Target, a PE domain-containing protein from Actinoplanes: MTGFTVDPERLSASGAALQSVASRLSSELASFQSELAGFGAPWGSDDIGSLIGAAHGEVSSWAFECYQDALDEMASAGADVVDISAQYTEVDENVSRRFRGLLTKLGD

Starting design, a 74-residue minibinder: MKEEKKEKIKKEMAQILKLYQKMIITMEKAKKELKEESGEDDKEVVEIIKSMIEFMKAQKPFPLYLFAIYLKSL

In silico complex, binder last:
């Protein structure tokens, strides 16, 4: 089965798409955080409301860190794919240069 | 009075839940776009977004529970 072939341009485009999605979701998440913060403290400021607000704040802050960490991983994966496609391009150029050098030696 | 405050809190709660639902839909749309663009080569990235969606879905009922506790305390 010879169904897999590396296409550096398609691989690079896939990596760029991952980086683009990570960037867009990061922006959407920041907008979500800002809109959520805009409601202030709907739980109120009495003793019970303050305890509820503190619990929500702690869970929410931890959740946003987890989301950002996941998006950073996605961006890193996208960058790695772009780097891999560039390495394939370098190998192709190196092979071409060696072949051209061989032709020069034979032409004399 | 207290009944007016409860109605305001319920209204704000409904708006907050809509924000969570909108964010979940945004993440599901991004996941679908990546599946169409990437094919099998990006299975791990699709799993990352899937985990984010599952976490957001688990997070969504949390403000409901906190609001219910607060409303009972009034």
């Amino acid at each position: 089965m010879t169904g897999f072939t590396v296409d550096p341009e398609r691989l690079s485009a896939s990596g760029a798409a991952l980086q683009s999605v990570a960037s867009r979701l990061s922006s959407e998440l920041a907008s979500f955080q800002s809109e959520l913060a805009g409601f202030g403290a709907p739980w109120g400021s009495d003793d019970i409301g303050s305890l509820i607000g503190a619990a929500h704040g702690e869970v929410s802050s931890w959740a946003f860190e987890c989301y950002q960490d996941a998006l950073d991983e996605m961006a890193s994966a996208g960058a790695d794919v772009v780097d891999i496609s560039a390495q394939y391009t370098e190998v192709d150029e190196n092979v071409s240069r060696r072949f051209r050098g061989l032709l020069t030696k034979l032409g004399d | 009075m207290k009944e007016e405050k409860k109605e305001k809190i319920k209204k704000e709660m409904a708006q907050i839940l809509k924000l969570y639902q909108k964010m979940i839909i945004t993440m599901e749309k991004a996941k679908k776009e990546l599946k169409e663009e990437s094919g099998e080569d990006d299975k791990e990235v699709v799993e990352i977004i899937k985990s984010m969606i599952e976490f957001m879905k688990a997070q969504k009922p949390f403000p409901l529970y906190l609001f219910a506790i607060y409303l009972k305390s009034l």

The site was a largely hydrophobic, helical surface of the target, including Leu18, Phe32, Phe39, Ile52 and Tyr67, together with loop residues Pro42 and Trp43. The binder lay against it with two helices. All structures and binding outcomes described here were computed rather than measured. Each round altered the best design so far, the baseline, and was compared with it.

The first round put valine in place of the binder's Tyr20 and serine in place of Asp42, and was predicted to be damaging. The variant could not be positioned reliably. Tyr20, in the first helix, had rested on target Phe32, which valine may be too short to reach; loop residue Asp42 had no consistent contact.

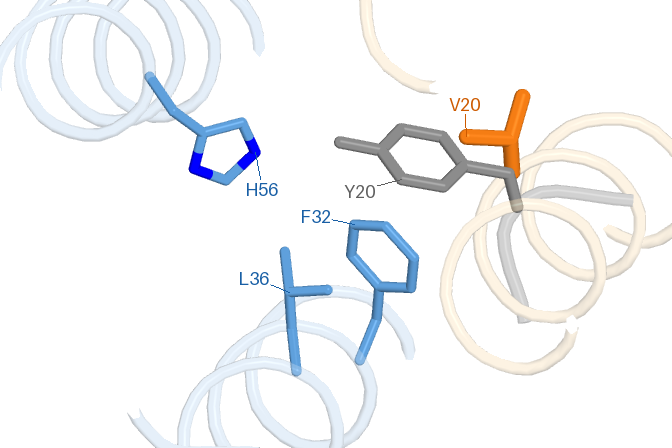
Valine in place of Tyr20, overlaid on the earlier pose, with the old side chain gray, the new one orange, and target Phe32, Leu36 and His56 blue. The close-ups each come from a single predicted structure, whose polar contacts are dashed; the description keeps to bonds found in a majority of the models.

Phenylalanine in place of Tyr70, in the binder's second helix, was predicted to diminish binding. Tyrosine had lain against target Trp43, Ile48, Gly49 and Ile52 and hydrogen-bonded to the Trp43 backbone. No dependable pose emerged, but since phenylalanine lacks only the hydroxyl, that bond probably mattered.

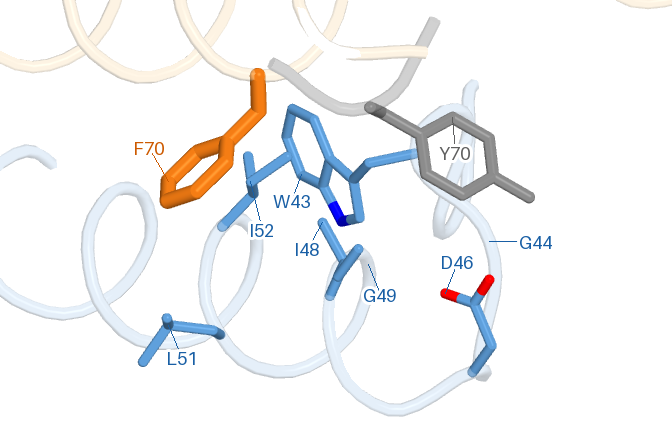
Phenylalanine in place of Tyr70, near target Trp43, Asp46 and Ile52.

Arginine in place of Tyr20 with phenylalanine in place of Leu66 was predicted to be damaging. The binder's position became uncertain. Arginine may have suited target Phe32 poorly, or phenylalanine may have crowded leucine's niche among target Trp43, Ile52 and His56.

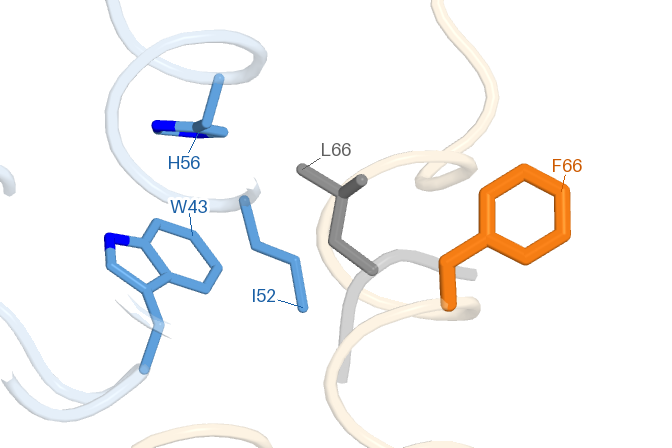
Phenylalanine in place of Leu66, overlaid on the earlier pose beside target Trp43, Ile52 and His56.

With lysine in place of Met23, predicted binding diminished. This first-helix methionine had nestled against target Glu28, Leu29 and Phe32. The variant's placement was unresolved, but burying a charge beside leucine and phenylalanine would plausibly be costly, even with a glutamate nearby.

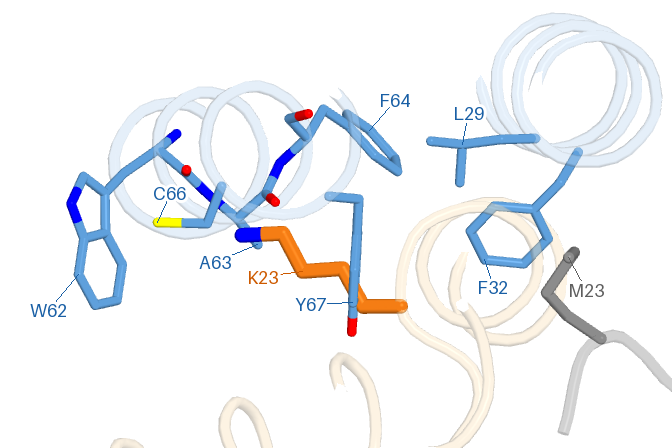
Lysine in place of Met23, overlaid on the earlier pose near target Leu29, Phe32 and Tyr67.

Tryptophan in place of Phe55 was also predicted to be damaging. From the second helix, phenylalanine had fitted against target Trp62, Ala63, Cys66 and Tyr67. The larger indole may not have fitted, though no trustworthy pose was available to show it.

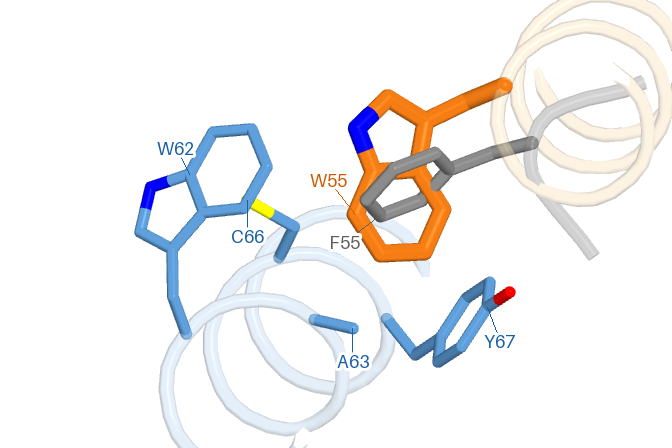
Tryptophan in place of Phe55, overlaid on the earlier pose beside target Trp62, Ala63, Cys66 and Tyr67.

Phenylalanine in place of Tyr20, combined with aspartate in place of Gln59, was predicted to diminish binding. The complex was again uncertain. Phenylalanine retained a ring for target Phe32, while the shorter, charged aspartate might have forfeited glutamine's hydrogen bond to target Tyr67. Either substitution could have been responsible.

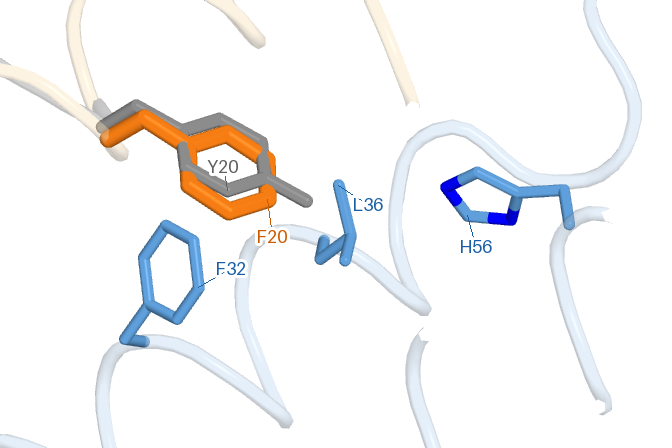
Phenylalanine in place of Tyr20, near target Phe32, Leu36 and His56.

Isoleucine in place of Asp41 was predicted to be advantageous. Aspartate, in the binder's loop, had lacked a steady partner; isoleucine reached target Phe99, and binder Tyr20 gained contact with target Leu36. Extra hydrophobic contact was a plausible explanation. This design became the baseline.

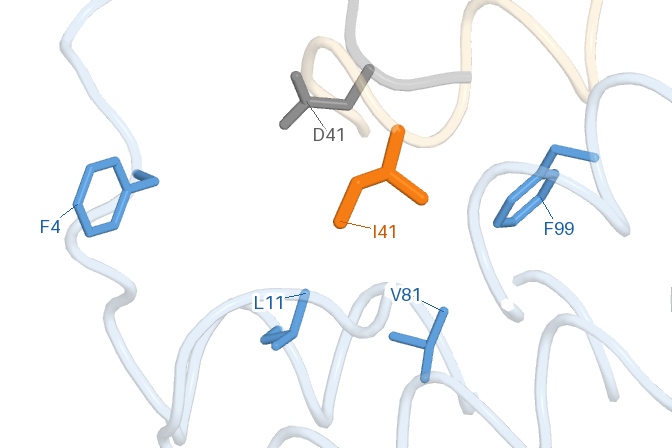
Isoleucine in place of Asp41, near target Phe4, Leu11, Val81 and Phe99.

Valine in place of Met23 together with lysine in place of Tyr70 was predicted to be severely damaging. No reliable arrangement was found. Valine may have left a gap at target Leu29 and Phe32, while lysine may not have reproduced tyrosine's packing and hydrogen bonds to target Trp43 and Asp46.

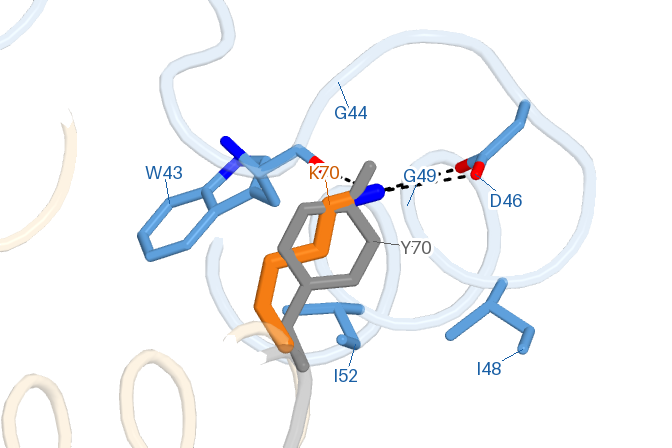
Lysine in place of Tyr70, near target Trp43, Asp46 and Ile52.

Methionine in place of Phe62 was predicted to be tolerated, without gain, and was not kept. This second-helix position still touched target Val59 and added target His56, while binder Glu12 lost contact with target Phe39. An aromatic ring appeared dispensable here.

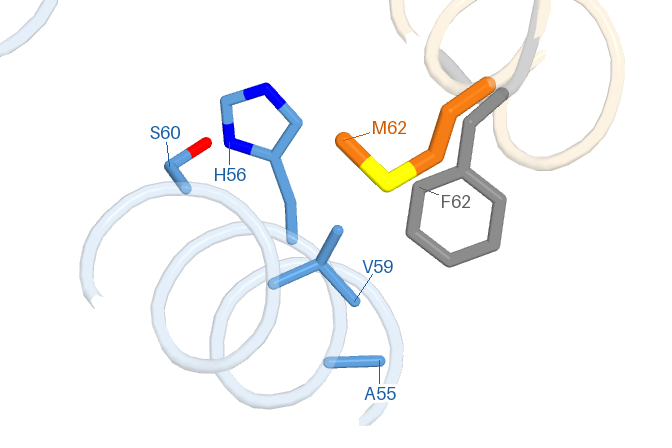
Methionine in place of Phe62, beside target His56 and Val59.

Glycine in place of Ala30 with threonine in place of Pro63 was predicted to boost binding greatly. In the first helix, alanine had touched target Leu25; glycine only grazed target Val21 and Arg24. In the second, proline had merely brushed target Trp43 and His56, whereas threonine lay against His56 and hydrogen-bonded to it. Binder Tyr20 also bonded to that histidine, and binder Ile16 and Met27 reached target Pro42 and Tyr67, respectively. The helices may have settled more closely, though neither substitution could be credited alone. Both entered the baseline.

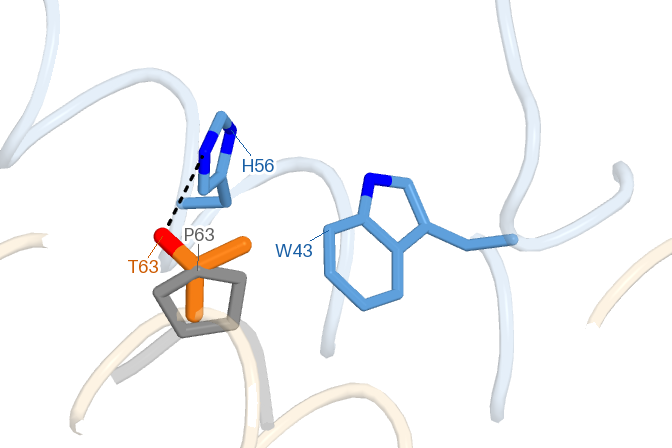
Threonine in place of Pro63, beside target Trp43 and His56.

The next round, arginine in place of Glu12 and tyrosine in place of Leu66, sharply diminished predicted binding. Glutamate had lain on target Phe39 and Pro42, but arginine scarcely met Phe39. Tyrosine kept target Trp43 and Ile52 but lost His56. Binder Glu33 gained target Val21, yet binder Leu19, Tyr20 and Val45 each lost hydrophobic contact, suggesting a wider disturbance.

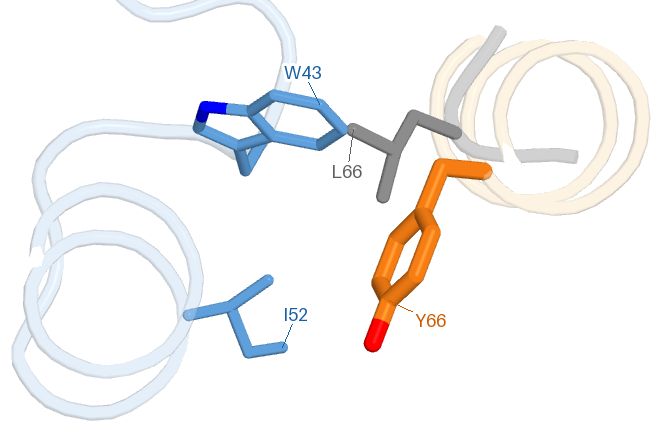
Tyrosine in place of Leu66, with the old binder overlaid on the new pose, beside target Trp43 and Ile52.

Threonine in place of the binder's Ile48 was predicted to be tolerated, and the baseline stood. Isoleucine had pressed on target Ala70 and Met74 from the second helix; the smaller, polar threonine hardly reached them. That packing apparently contributed little.

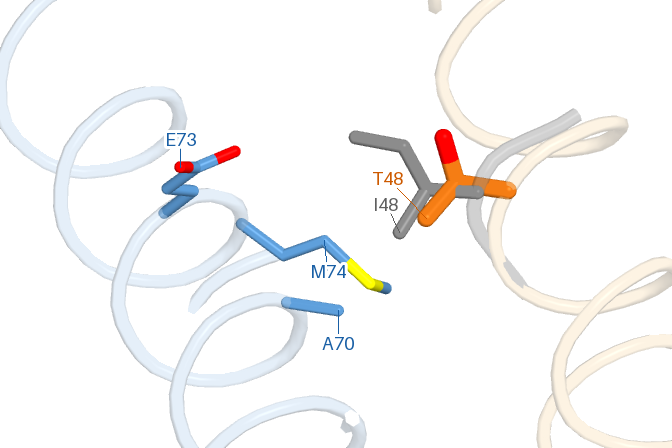
Threonine in place of binder Ile48, near target Ala70, Glu73 and Met74.

Methionine in place of Leu34 plus isoleucine in place of Leu66 was predicted to be damaging. Methionine preserved the first helix's contacts with target Leu18 and Val21. Isoleucine kept target Trp43 and Ile52 but, like tyrosine, lost His56, while binder Gln59 gained target Ala63. Leucine's shape may have suited position 66 better, although every substitution there came paired with another.

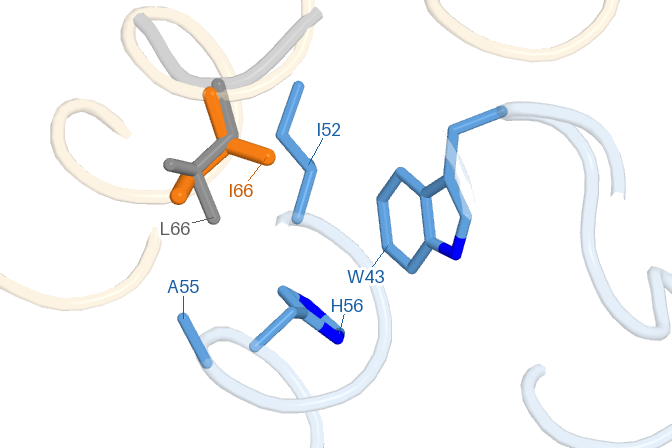
Isoleucine in place of Leu66, near target Trp43, Ile52 and His56.

Predicted binding diminished with glutamate in place of Ile16. This first-helix isoleucine had covered target Leu36, Phe39 and Pro42; glutamate retained only Leu36 and hydrogen-bonded to target His56. Binder Tyr20 and Thr63 lost their own bonds to that histidine, so the new bond seemingly came at the expense of both packing and existing polar partners.

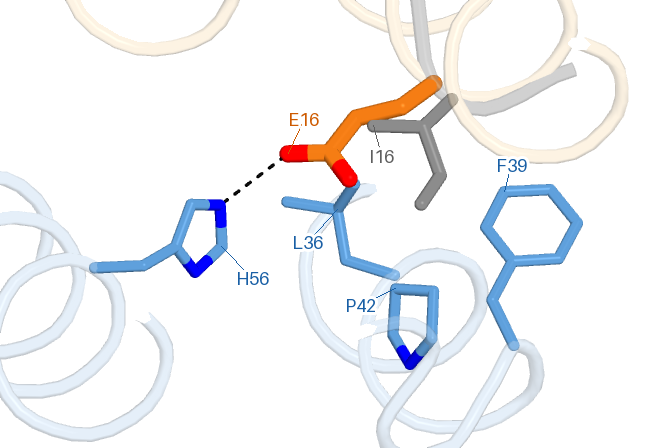
Glutamate in place of Ile16, among target Leu36, Phe39, Pro42 and His56.

Valine in place of Ile69 left predicted binding essentially unchanged and was not adopted. Both side chains touched target Ile52 from the second helix, so the extra carbon seemed unnecessary.

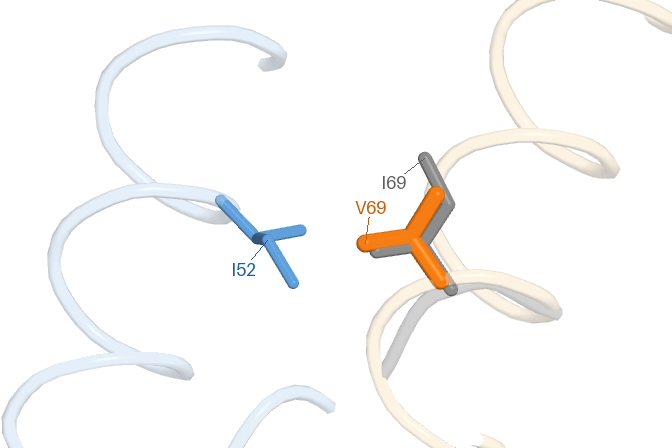
Valine in place of Ile69, beside target Ile52.

Arginine in place of Tyr70 was predicted to boost binding. It preserved the hydrogen bond to the backbone of target Trp43 and the packing on Trp43, Gly49 and Ile52, and turned tyrosine's hydrogen bond with target Asp46 into a salt bridge. Its own contact with target Ile48 disappeared, as did those of binder Tyr20 with target Leu36 and binder Leu66 with target Trp43. The long guanidinium-tipped side chain could serve backbone and carboxylate together, which phenylalanine could not and the shorter lysine perhaps could not. Arginine joined the baseline.

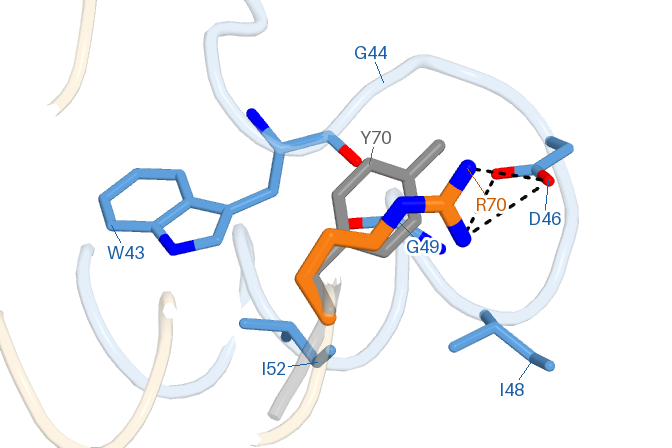
Arginine in place of Tyr70, near target Trp43, Asp46, Gly49 and Ile52.

Aspartate in place of Glu33 was predicted to be tolerated but offered no advance, so glutamate stayed. This first-helix position lost contact with target Val21 while keeping its salt bridge to target Arg24. Charge seemed to matter more than length.

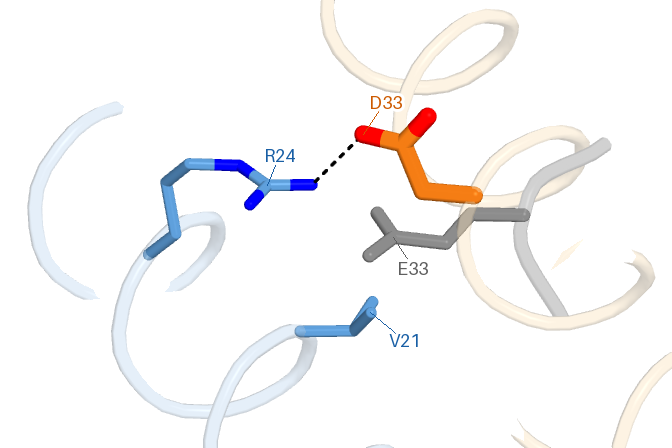
Aspartate in place of Glu33, beside target Val21 and Arg24.

Tryptophan in place of Met23 with alanine in place of Ser38 was predicted to be damaging. Tryptophan kept methionine's partners and added target Leu25, while position 38 only skimmed target Ser14 either way. However, binder Met27 and Gln59 lost packing on target Tyr67, and binder Ile69 on target Ile52. The bulky ring may have propped the surfaces apart.

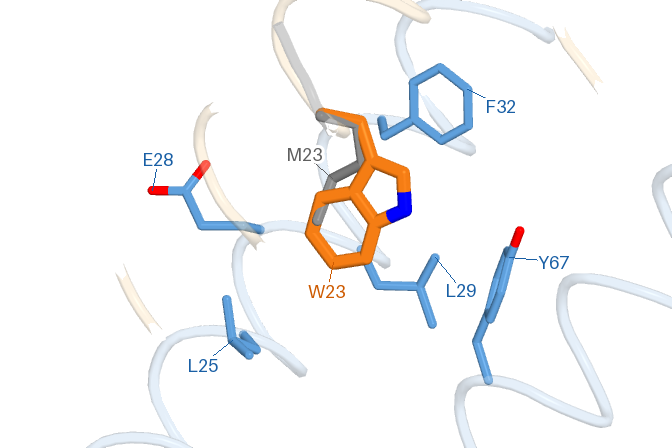
Tryptophan in place of Met23, among target Leu25, Glu28, Leu29, Phe32 and Tyr67.

The best design carried Gly30, Ile41, Thr63 and Arg70. It had a confidently modelled interface and was predicted to bind far better than the starting design.

Final sequence: MKEEKKEKIKKEMAQILKLYQKMIITMEKGKKELKEESGEIDKEVVEIIKSMIEFMKAQKPFTLYLFAIRLKSL

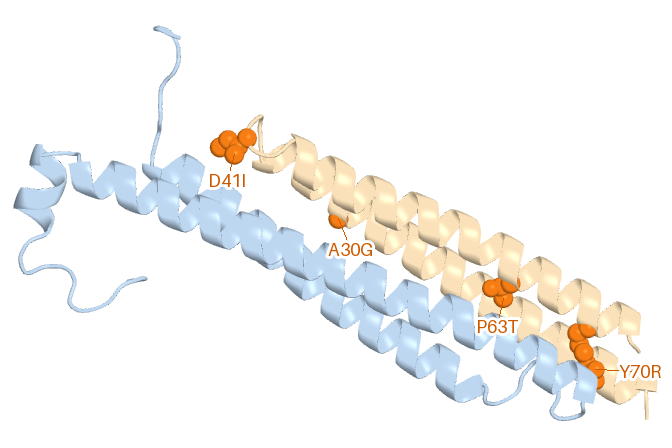
The final complex, with the target pale blue, the binder pale orange and the side chains that differ from the start as orange spheres.

The predictions favored a well-fitted hydrophobic face with specific polar partners. On the binder, that meant a nonpolar Ile16 against target Leu36, Phe39 and Pro42, a flexible, uncharged Met23 against target Leu29 and Phe32, and a ring of Phe55's size against target Trp62 and Tyr67. Binder position 70 did best with arginine, engaging target Asp46 and the Trp43 backbone. Binder Tyr20 and Thr63 at target His56, Gln59 at target Tyr67, Leu66 at target Ile52, and the small Gly30 belonged to the preferred arrangement, though none was tested alone. Isoleucine was favored at binder position 41, although its contact with target Phe99 was not seen in the final interface.

Binder positions 33, 48, 62 and 69 accepted modest changes. The predictions argued against charge at binder positions 16 and 23, a larger ring at 55 and probably extra bulk at 23 and 66, and the removal of hydrogen bonding at 70.